# A minibinder against an actinomycete thioesterase family protein

Target sequence: MTPYSFGIVPRYAEIDQQGVVFNGHYLTWFDEACTGLFDHLRVSYADLIAEGVDMQVVHTEIDFRAPVRWREAVRIAVRCAHIGTTSFTLGFTVLGTDAEGIEKARVSGKNVYVVVSTSDWSKRPVPEAVRIALDSVAGQ

Starting binder, 76 residues: GYYLYLGEPNGGGYYSNILMFKVKDLEQAKELAKKYLPKIKPRPKKEDEDEEVSDEEIDESLELKKEVYEFLAANQ

Folding the sequences together gives this model.
Amino acid sequence: MTPYSFGIVPRYAEIDQQGVVFNGHYLTWFDEACTGLFDHLRVSYADLIAEGVDMQVVHTEIDFRAPVRWREAVRIAVRCAHIGTTSFTLGFTVLGTDAEGIEKARVSGKNVYVVVSTSDWSKRPVPEAVRIALDSVAGQ
Amino acid sequence: GYYLYLGEPNGGGYYSNILMFKVKDLEQAKELAKKYLPKIKPRPKKEDEDEEVSDEEIDESLELKKEVYEFLAANQ
């Protein structure tokens, strides 16, 4: 298994007045991490759109365990938890390093994506290129 | 554009059901939150973190997203 992680440093606009990341921005970070995963796996979003399909997030779970602070570099570990006929699930773990140098989960969550037709939003099979790419990082 | 995330917590910093909508401005975000947040309820916490979301829950959420975007298109 080749794990994927997406590195991020909170931007100033993402920080509340107490110096921590406002909770809604973690969900946007998951979207960025998903895009990064597909770039890493060389799955072209433009090609998917040209084939008349897109992906819709139809379920999100998230657990805010501890905050991430301004200028604190973190990584988002991304895993493929499930691949179905018309859907797939990515899991996300925001990992920060504590004072002892140990990585700890700060936020964890998952998104369920459904492949849809761009024209009428009917469910469509996960494209073969996407399935092959996600299988390469799927857990056992 | 903007991303709007709607969901109520289960408690203790955990959200079991959040839906995301792309909106063009804050006014759309406020309108959607008022109209649709009541339809997005927490789901029972699963015993196993790897337990899959049911096909019924997936279809329910997809249909709600379709309804929202049709509403937005009708009001442009």

The target is a thioesterase family protein from Actinomycetes, and the site follows its strand from Q56 to F64. Binder G13, Y15 and I18 make backbone hydrogen bonds along that strand. The binder's second helix lies across target V58, V112, V116 and W121, while the loop before it reaches target H82 and K110.

The structures and all effects on binding are a model's predictions, presumably sensible but not measured. Each trial is compared with the parent sequence, the best design so far, and its substitutions are carried forward only if it improves on that design. Target residues are called out as such; all others belong to the binder.

## The strand pairing and the second helix

Trial 1 makes I18Q+E49D. I18 rests against target L27 and T60 and pairs with the latter's backbone, while the backbone of E49 hydrogen-bonds to target K110. Predicted binding is weaker. Q18 keeps the same neighbors, but D49 has no lasting contact. Either a polar amide beside a leucine or the loss of the loop's anchor could be responsible.

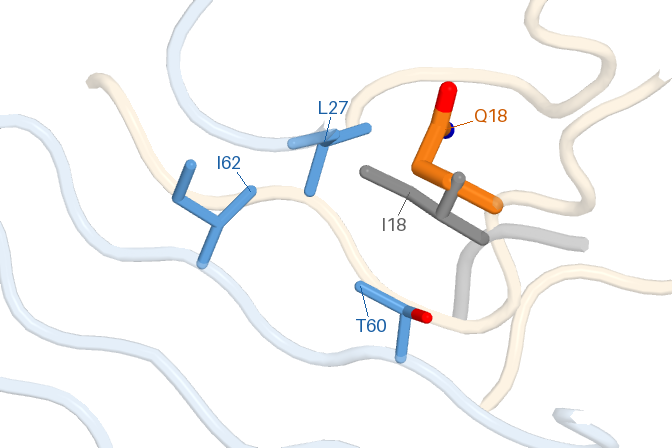
I18Q beside target L27, T60 and I62, with the old side chain gray, the new one orange and target residues blue. These views use one predicted model apiece and draw its polar contacts as dashes; a bond that most other predictions lack is treated as absent in the text.

Trial 2, D59W+L62F, moves to the helix, where D59 forms a salt bridge with target K123 and L62 sits among target V58, V116, W121 and K123. The calculation strongly disfavors the pair. The binder can no longer be placed reliably, so crowding and the missing charge pair are only plausible guesses at the cause.

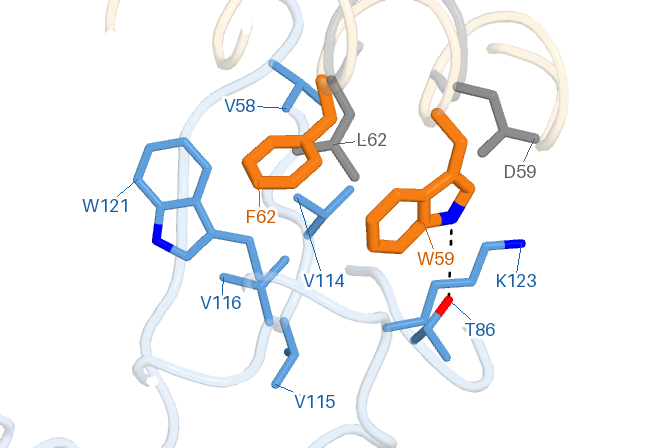
D59W+L62F with target residues including V58, V116, W121 and K123.

In trial 3, L62F+K66R, the same leucine changes along with K66, which leans on target W121. The result is inferior by the score. F62 now also reaches target V114 and R66 bonds to the backbone of target W121, but I58 leaves target V58 and R43 loses its bond to target H59. The larger side chains may gain their contacts by shifting the binder.

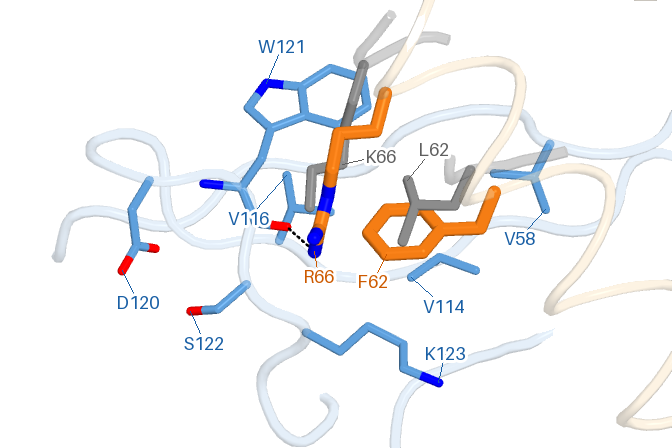
L62F+K66R among target V58, V114, V116, W121 and K123.

Trial 4 combines G13Y+K65T. G13 pairs with the backbone of target F64; K65 lies along target W121 and hydrogen-bonds to target Q56 and the backbone of target V57. These substitutions are expected to reduce affinity. Y13 keeps the pairing and adds contact with target F64, whereas T65 touches target Q56 and W121 without the hydrogen bonds. Threonine is probably too short to stand in for lysine, though losing the glycine may also matter.

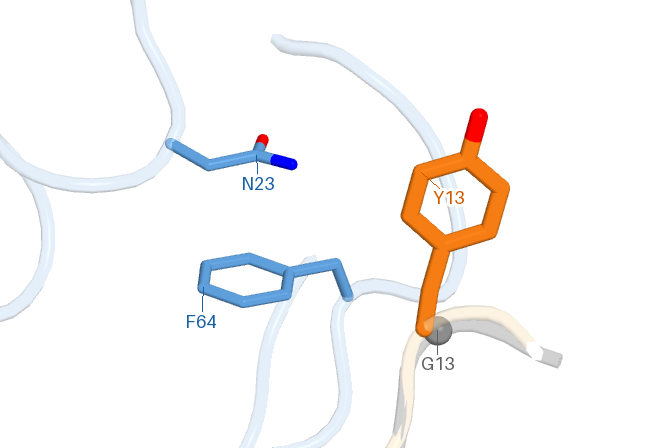
G13Y near target N23 and F64.

Trial 5 is Y14H+L62F. Y14 hydrogen-bonds to target E61 and lies against target D63, and L62 occupies the patch around target V58. The calculation disfavors this design. H14 loses the bond to target E61, and although F62 again reaches target V114, R43 again lets go of target H59. Phenylalanine has now done poorly with three different partners, which suggests leucine fits better, though L62F is never tested alone.

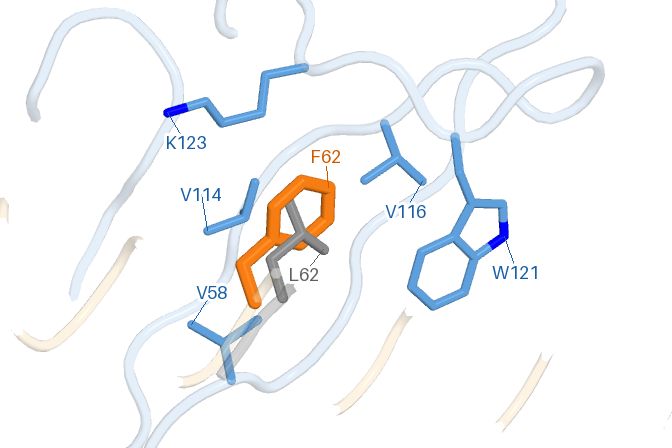
L62F surrounded by target V58, V114, V116, W121 and K123.

Trial 6, I18R+S61T, replaces the isoleucine next to target L27 and T60 and a helix serine that bonds to the backbone of target V58. Predicted binding weakens. R18 finds a salt bridge with target D31, but the backbone pairings at positions 13 and 18 disappear, and T61 lacks the serine's hydrogen bond. A new charge pair apparently cannot make up for loosening the binder along the strand.

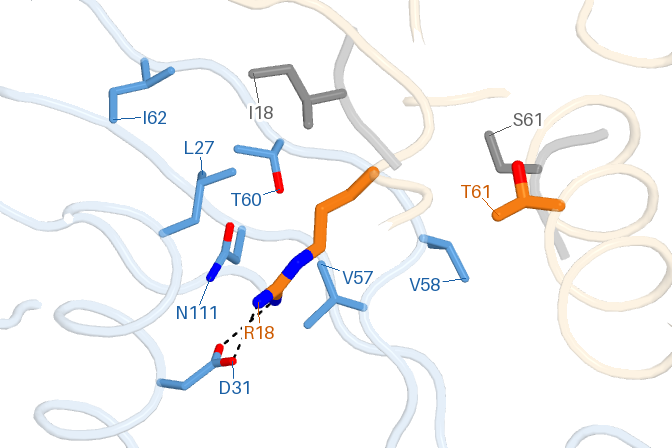
I18R+S61T with target L27, D31, V57, V58 and T60.

With Y14F+L62Q, trial 7 removes the hydroxyl from the tyrosine that bonds to target E61 and swaps the leucine between target V58 and W121 for an amide. It is far inferior by the score. The model settles on no dependable arrangement of the complex. Glutamine would be costly to bury among valines, but its effect cannot be separated from that of Y14F.

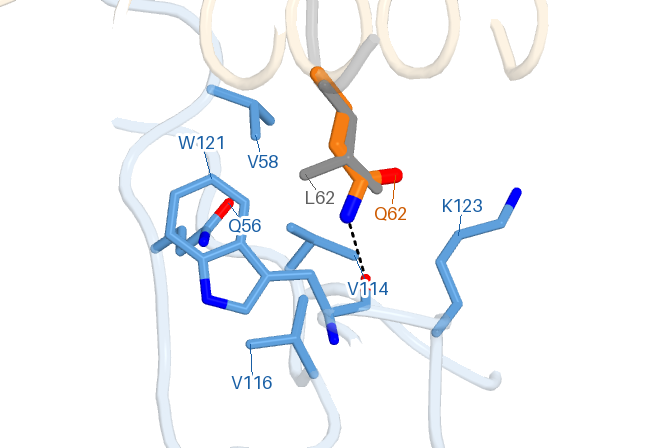
L62Q with target residues including V58, V116 and W121.

Trial 8 makes Y14L+K66R, at the tyrosine facing target E61 and D63 and the lysine over target W121. A large drop in affinity is expected. L14 still touches target D63 but has no bond to target E61; R66 stays on the tryptophan and bonds to the backbone of target D120. Y15 and I18 also lose side-chain contact with target I62 and L27, respectively, so Y14 may help position the whole segment.

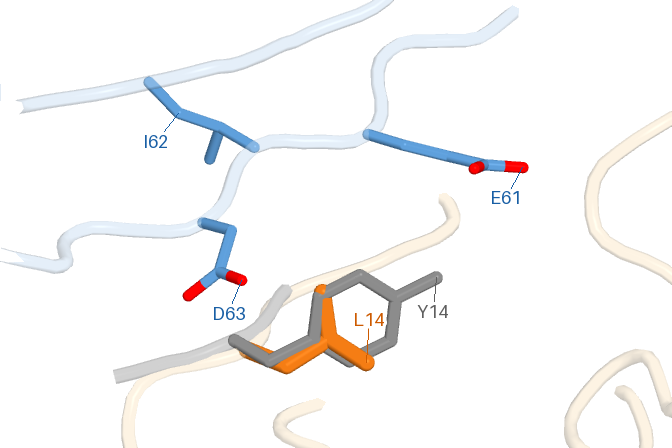
Y14L opposite target E61, I62 and D63.

In trial 9, E49Q+K65A alters the loop residue held by target K110 and the lysine bonded to target Q56 and V57. Predicted binding is much weaker. Q49 only grazes target K110, and A65 keeps a contact with target Q56 while losing the hydrogen bonds and target W121. As with threonine, the likely shortfall at position 65 is reach and a terminal amine, here compounded by a looser loop.

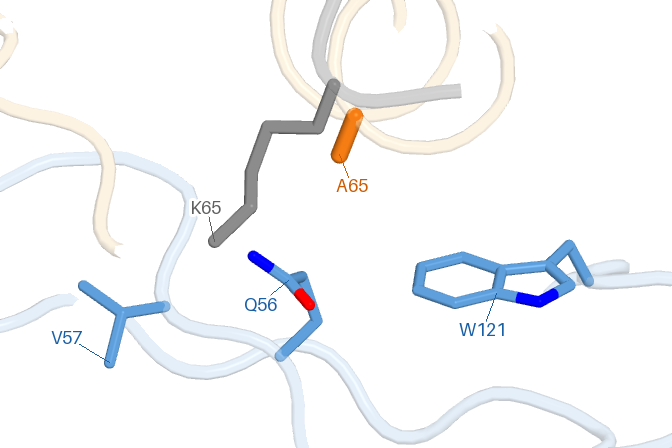
K65A beside target Q56, V57 and W121.

## The first strands and the flanking loops

Trial 10, I18V+R43M, shortens the isoleucine touching target L27 and T60 and replaces a loop arginine that hydrogen-bonds to target H59. The pair is heavily disfavored by the calculation. V18 stays paired with target T60 but no longer reaches target L27, and M43 merely brushes target H59. Each substitution removes an interaction, and either could account for the decline.

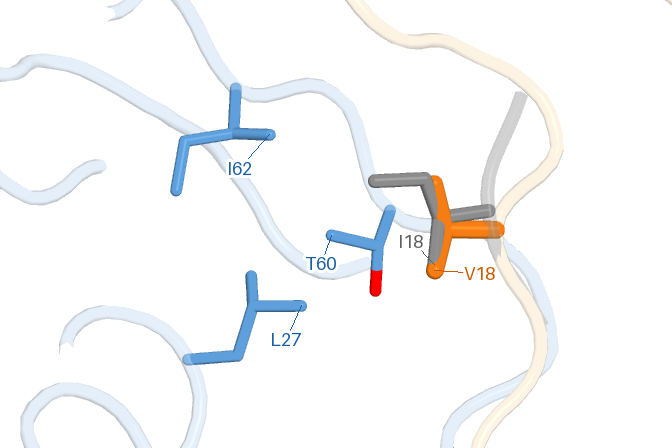
I18V next to target L27, T60 and I62.

Trial 11 introduces Y15A+E52L. Y15 pairs with the backbone of target I62 and lays its ring against target I62 and F64; E52 rests on target H82. Predicted binding is essentially unchanged, and the parent sequence stays. A15 keeps the backbone bond, and L52 still meets the histidine. The ring at position 15 may be dispensable, unless its loss is offset by L52 or by a new salt bridge from K45 to target D63.

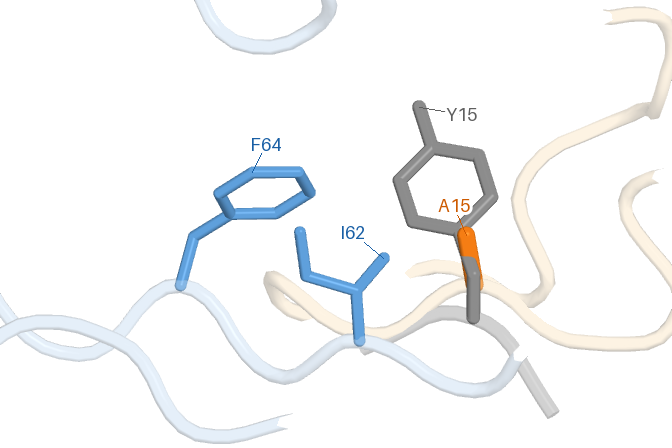
Y15A alongside target I62 and F64.

Trial 12 makes Y3R+E49I. Y3, on the first strand, scarcely reaches target D31, and E49 holds target K110 through its backbone. Predicted binding is stronger, and this becomes the parent sequence. R3 forms a salt bridge with target D31. I49 keeps the backbone bond and settles against target E61, S108 and G109, while neighboring D50 comes to rest on target R79 and A81. Both changes make chemical sense, one pairing opposite charges and the other removing an acid near a target glutamate, so the credit cannot be divided.

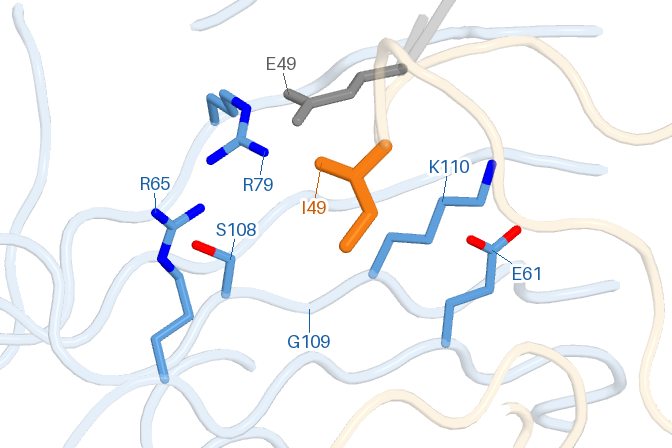
E49I with target residues including E61, S108, G109 and K110.

Trial 13 adds E52Y+E57L. In the parent sequence, E52 lies against target H82 and E57, on the second helix, hydrogen-bonds to target H59. The design is superior by the score, so both substitutions are carried forward. Y52 stays against target H82 and adds a hydrogen bond to it through its own backbone. L57 covers target H59, which N17 now touches and hydrogen-bonds, although V53 slips off target V112. The histidines may prefer aromatic or nonpolar cover, with N17 taking over the polar role of E57.

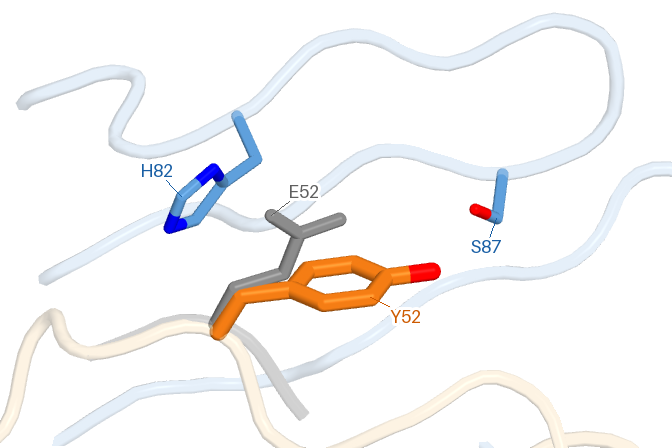
E52Y near target H82 and S87.

## The loop along the target strand

Trial 14, N17S+E51D, changes that asparagine at target H59 and a glutamate whose backbone bonds to target K110. The substitutions are expected to reduce affinity sharply. S17 leaves the histidine and pairs with the backbone of target T60. D51 keeps its bond, but I49 loses its own to target K110, and D50 loses a salt bridge with target R79. Both loops seem to be seated less well.

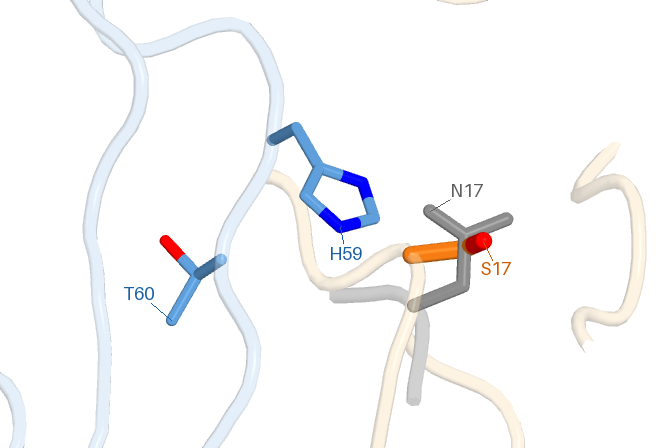
N17S beside target H59 and T60.

In trial 15, G13E+S16A, both original residues work through their backbones, G13 bonding to target F64 and S16 to target H59. The calculation disfavors the result by a wide margin. E13 keeps the pairing and leans on target F64, and A16 touches target E61, but positions 16 and 17 both lose target H59. That loss is a likely cause, and another acid near target E61 and D63 may add to it.

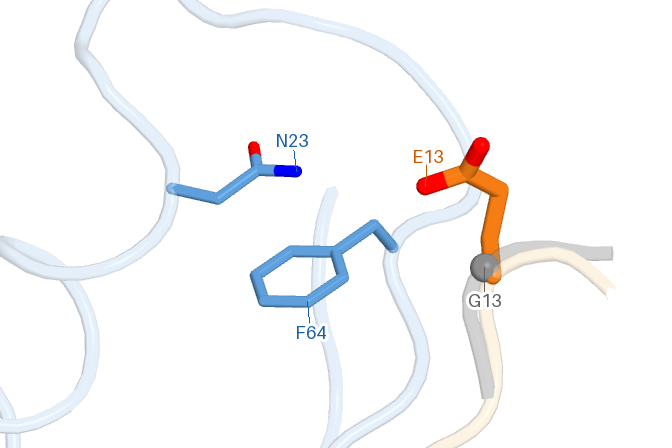
G13E with target N23 and F64.

Trial 16 replaces adjacent glycines with G12S+G13Y. G12 only skims target D63 and F64, and G13 pairs with the latter. Predicted binding is far weaker. S12 makes no consistent contact, while Y13 keeps the pairing and rests on target F64, and nearby residues even gain contacts. The contacts do not explain this result. Perhaps the loop needs backbone angles that glycine adopts most easily, which would fit every substitution at position 13.

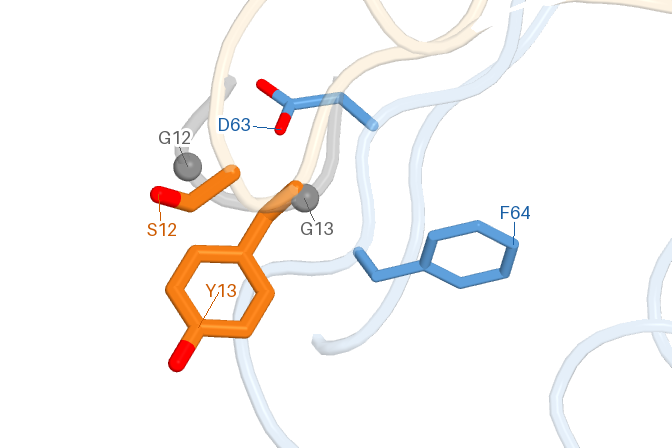
G12S+G13Y next to target D63 and F64.

## The valine patch and the acidic residues

Trial 17 is L19W+K65D. L19 lies on target V58, and K65 reaches target Q56, V57 and W121. By the score, the design is greatly inferior. No trustworthy placement emerges, so there are no new contacts to read. Tryptophan may be too bulky here, and aspartate has neither the length nor the hydrogen-bond donor of lysine.

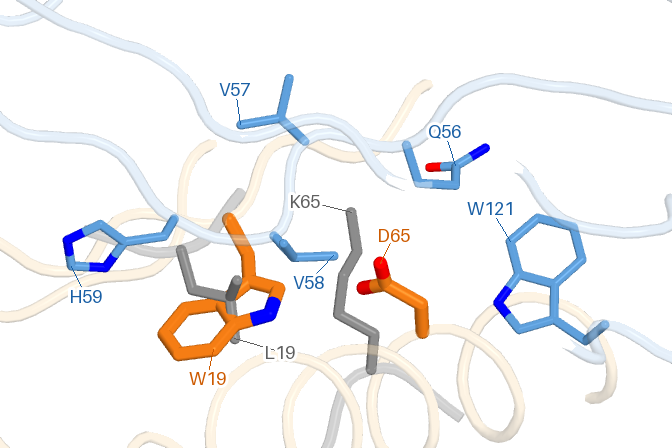
L19W+K65D with target Q56, V57, V58, H59 and W121.

Trial 18, Y14R+E51D, changes the tyrosine at target E61 and D63 and the glutamate anchored to target K110. Affinity is expected to fall steeply. R14 forms a salt bridge with target E61 and still touches target D63, but D51 disengages, D50 leaves target A81 and N17 leaves target H59. Those losses probably outweigh the charge pair. Both designs carrying E51D show a disturbed loop around it, which casts suspicion on that substitution without isolating it.

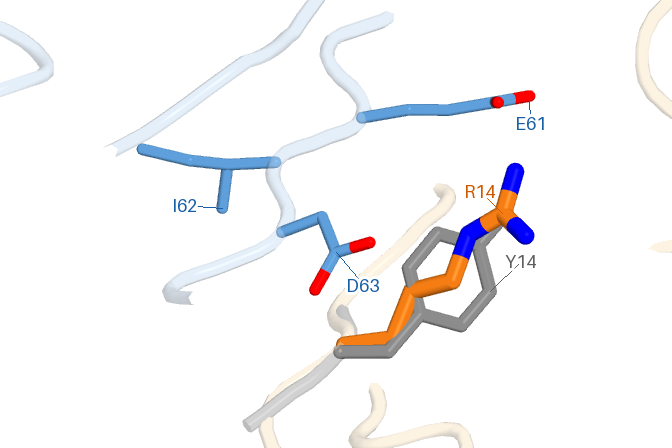
Y14R facing target E61, I62 and D63.

## What the target wants from a binder

The best design comes from trial 13 and carries Y3R+E49I+E52Y+E57L. Its interface is modelled with confidence, and its predicted binding is much stronger than that of the starting design.

Final binder: GYRLYLGEPNGGGYYSNILMFKVKDLEQAKELAKKYLPKIKPRPKKEDIDEYVSDELIDESLELKKEVYEFLAANQ

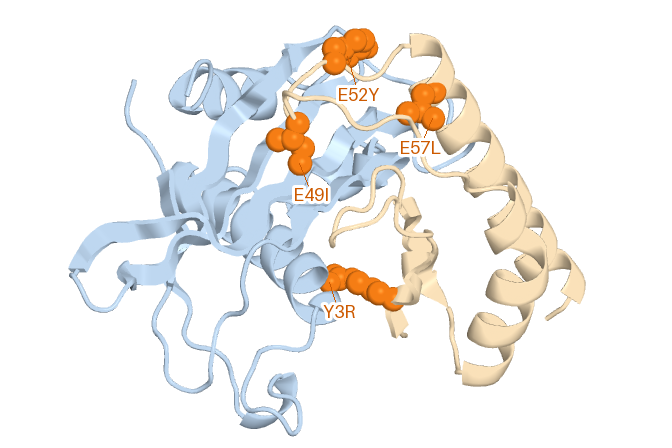
The whole final complex, with the target pale blue, the binder pale orange and side chains that differ from the start as orange spheres.

The predictions favor a binder that follows the target strand with backbone hydrogen bonds from positions 13, 15 and 18. Because substitutions always come in pairs, individual preferences are inferences. They point to glycine at 13, a tyrosine at 14 that bonds to target E61, and an isoleucine at 18 that reaches target L27. The side chain at 15 looks more tolerant.

On the helix, the calculation prefers leucine at 62 in the patch formed by target V58, V116 and W121, serine at 61 for the backbone of target V58, and lysine at 65 for target Q56 and V57. The predicted gains lie around this core: arginine at 3 opposite target D31, a branched nonpolar residue at 49 against target S108 and G109, and aromatic or nonpolar residues at 52 and 57 over target H82 and H59, with N17 bonding to the latter.

The predictions argue against bulkier or polar residues at 62, short ones at 65, replacing G13 or Y14, and shortening E51. A new salt bridge or extra packing is generally not favored when it costs existing hydrogen bonds along the strand or at the loop anchors.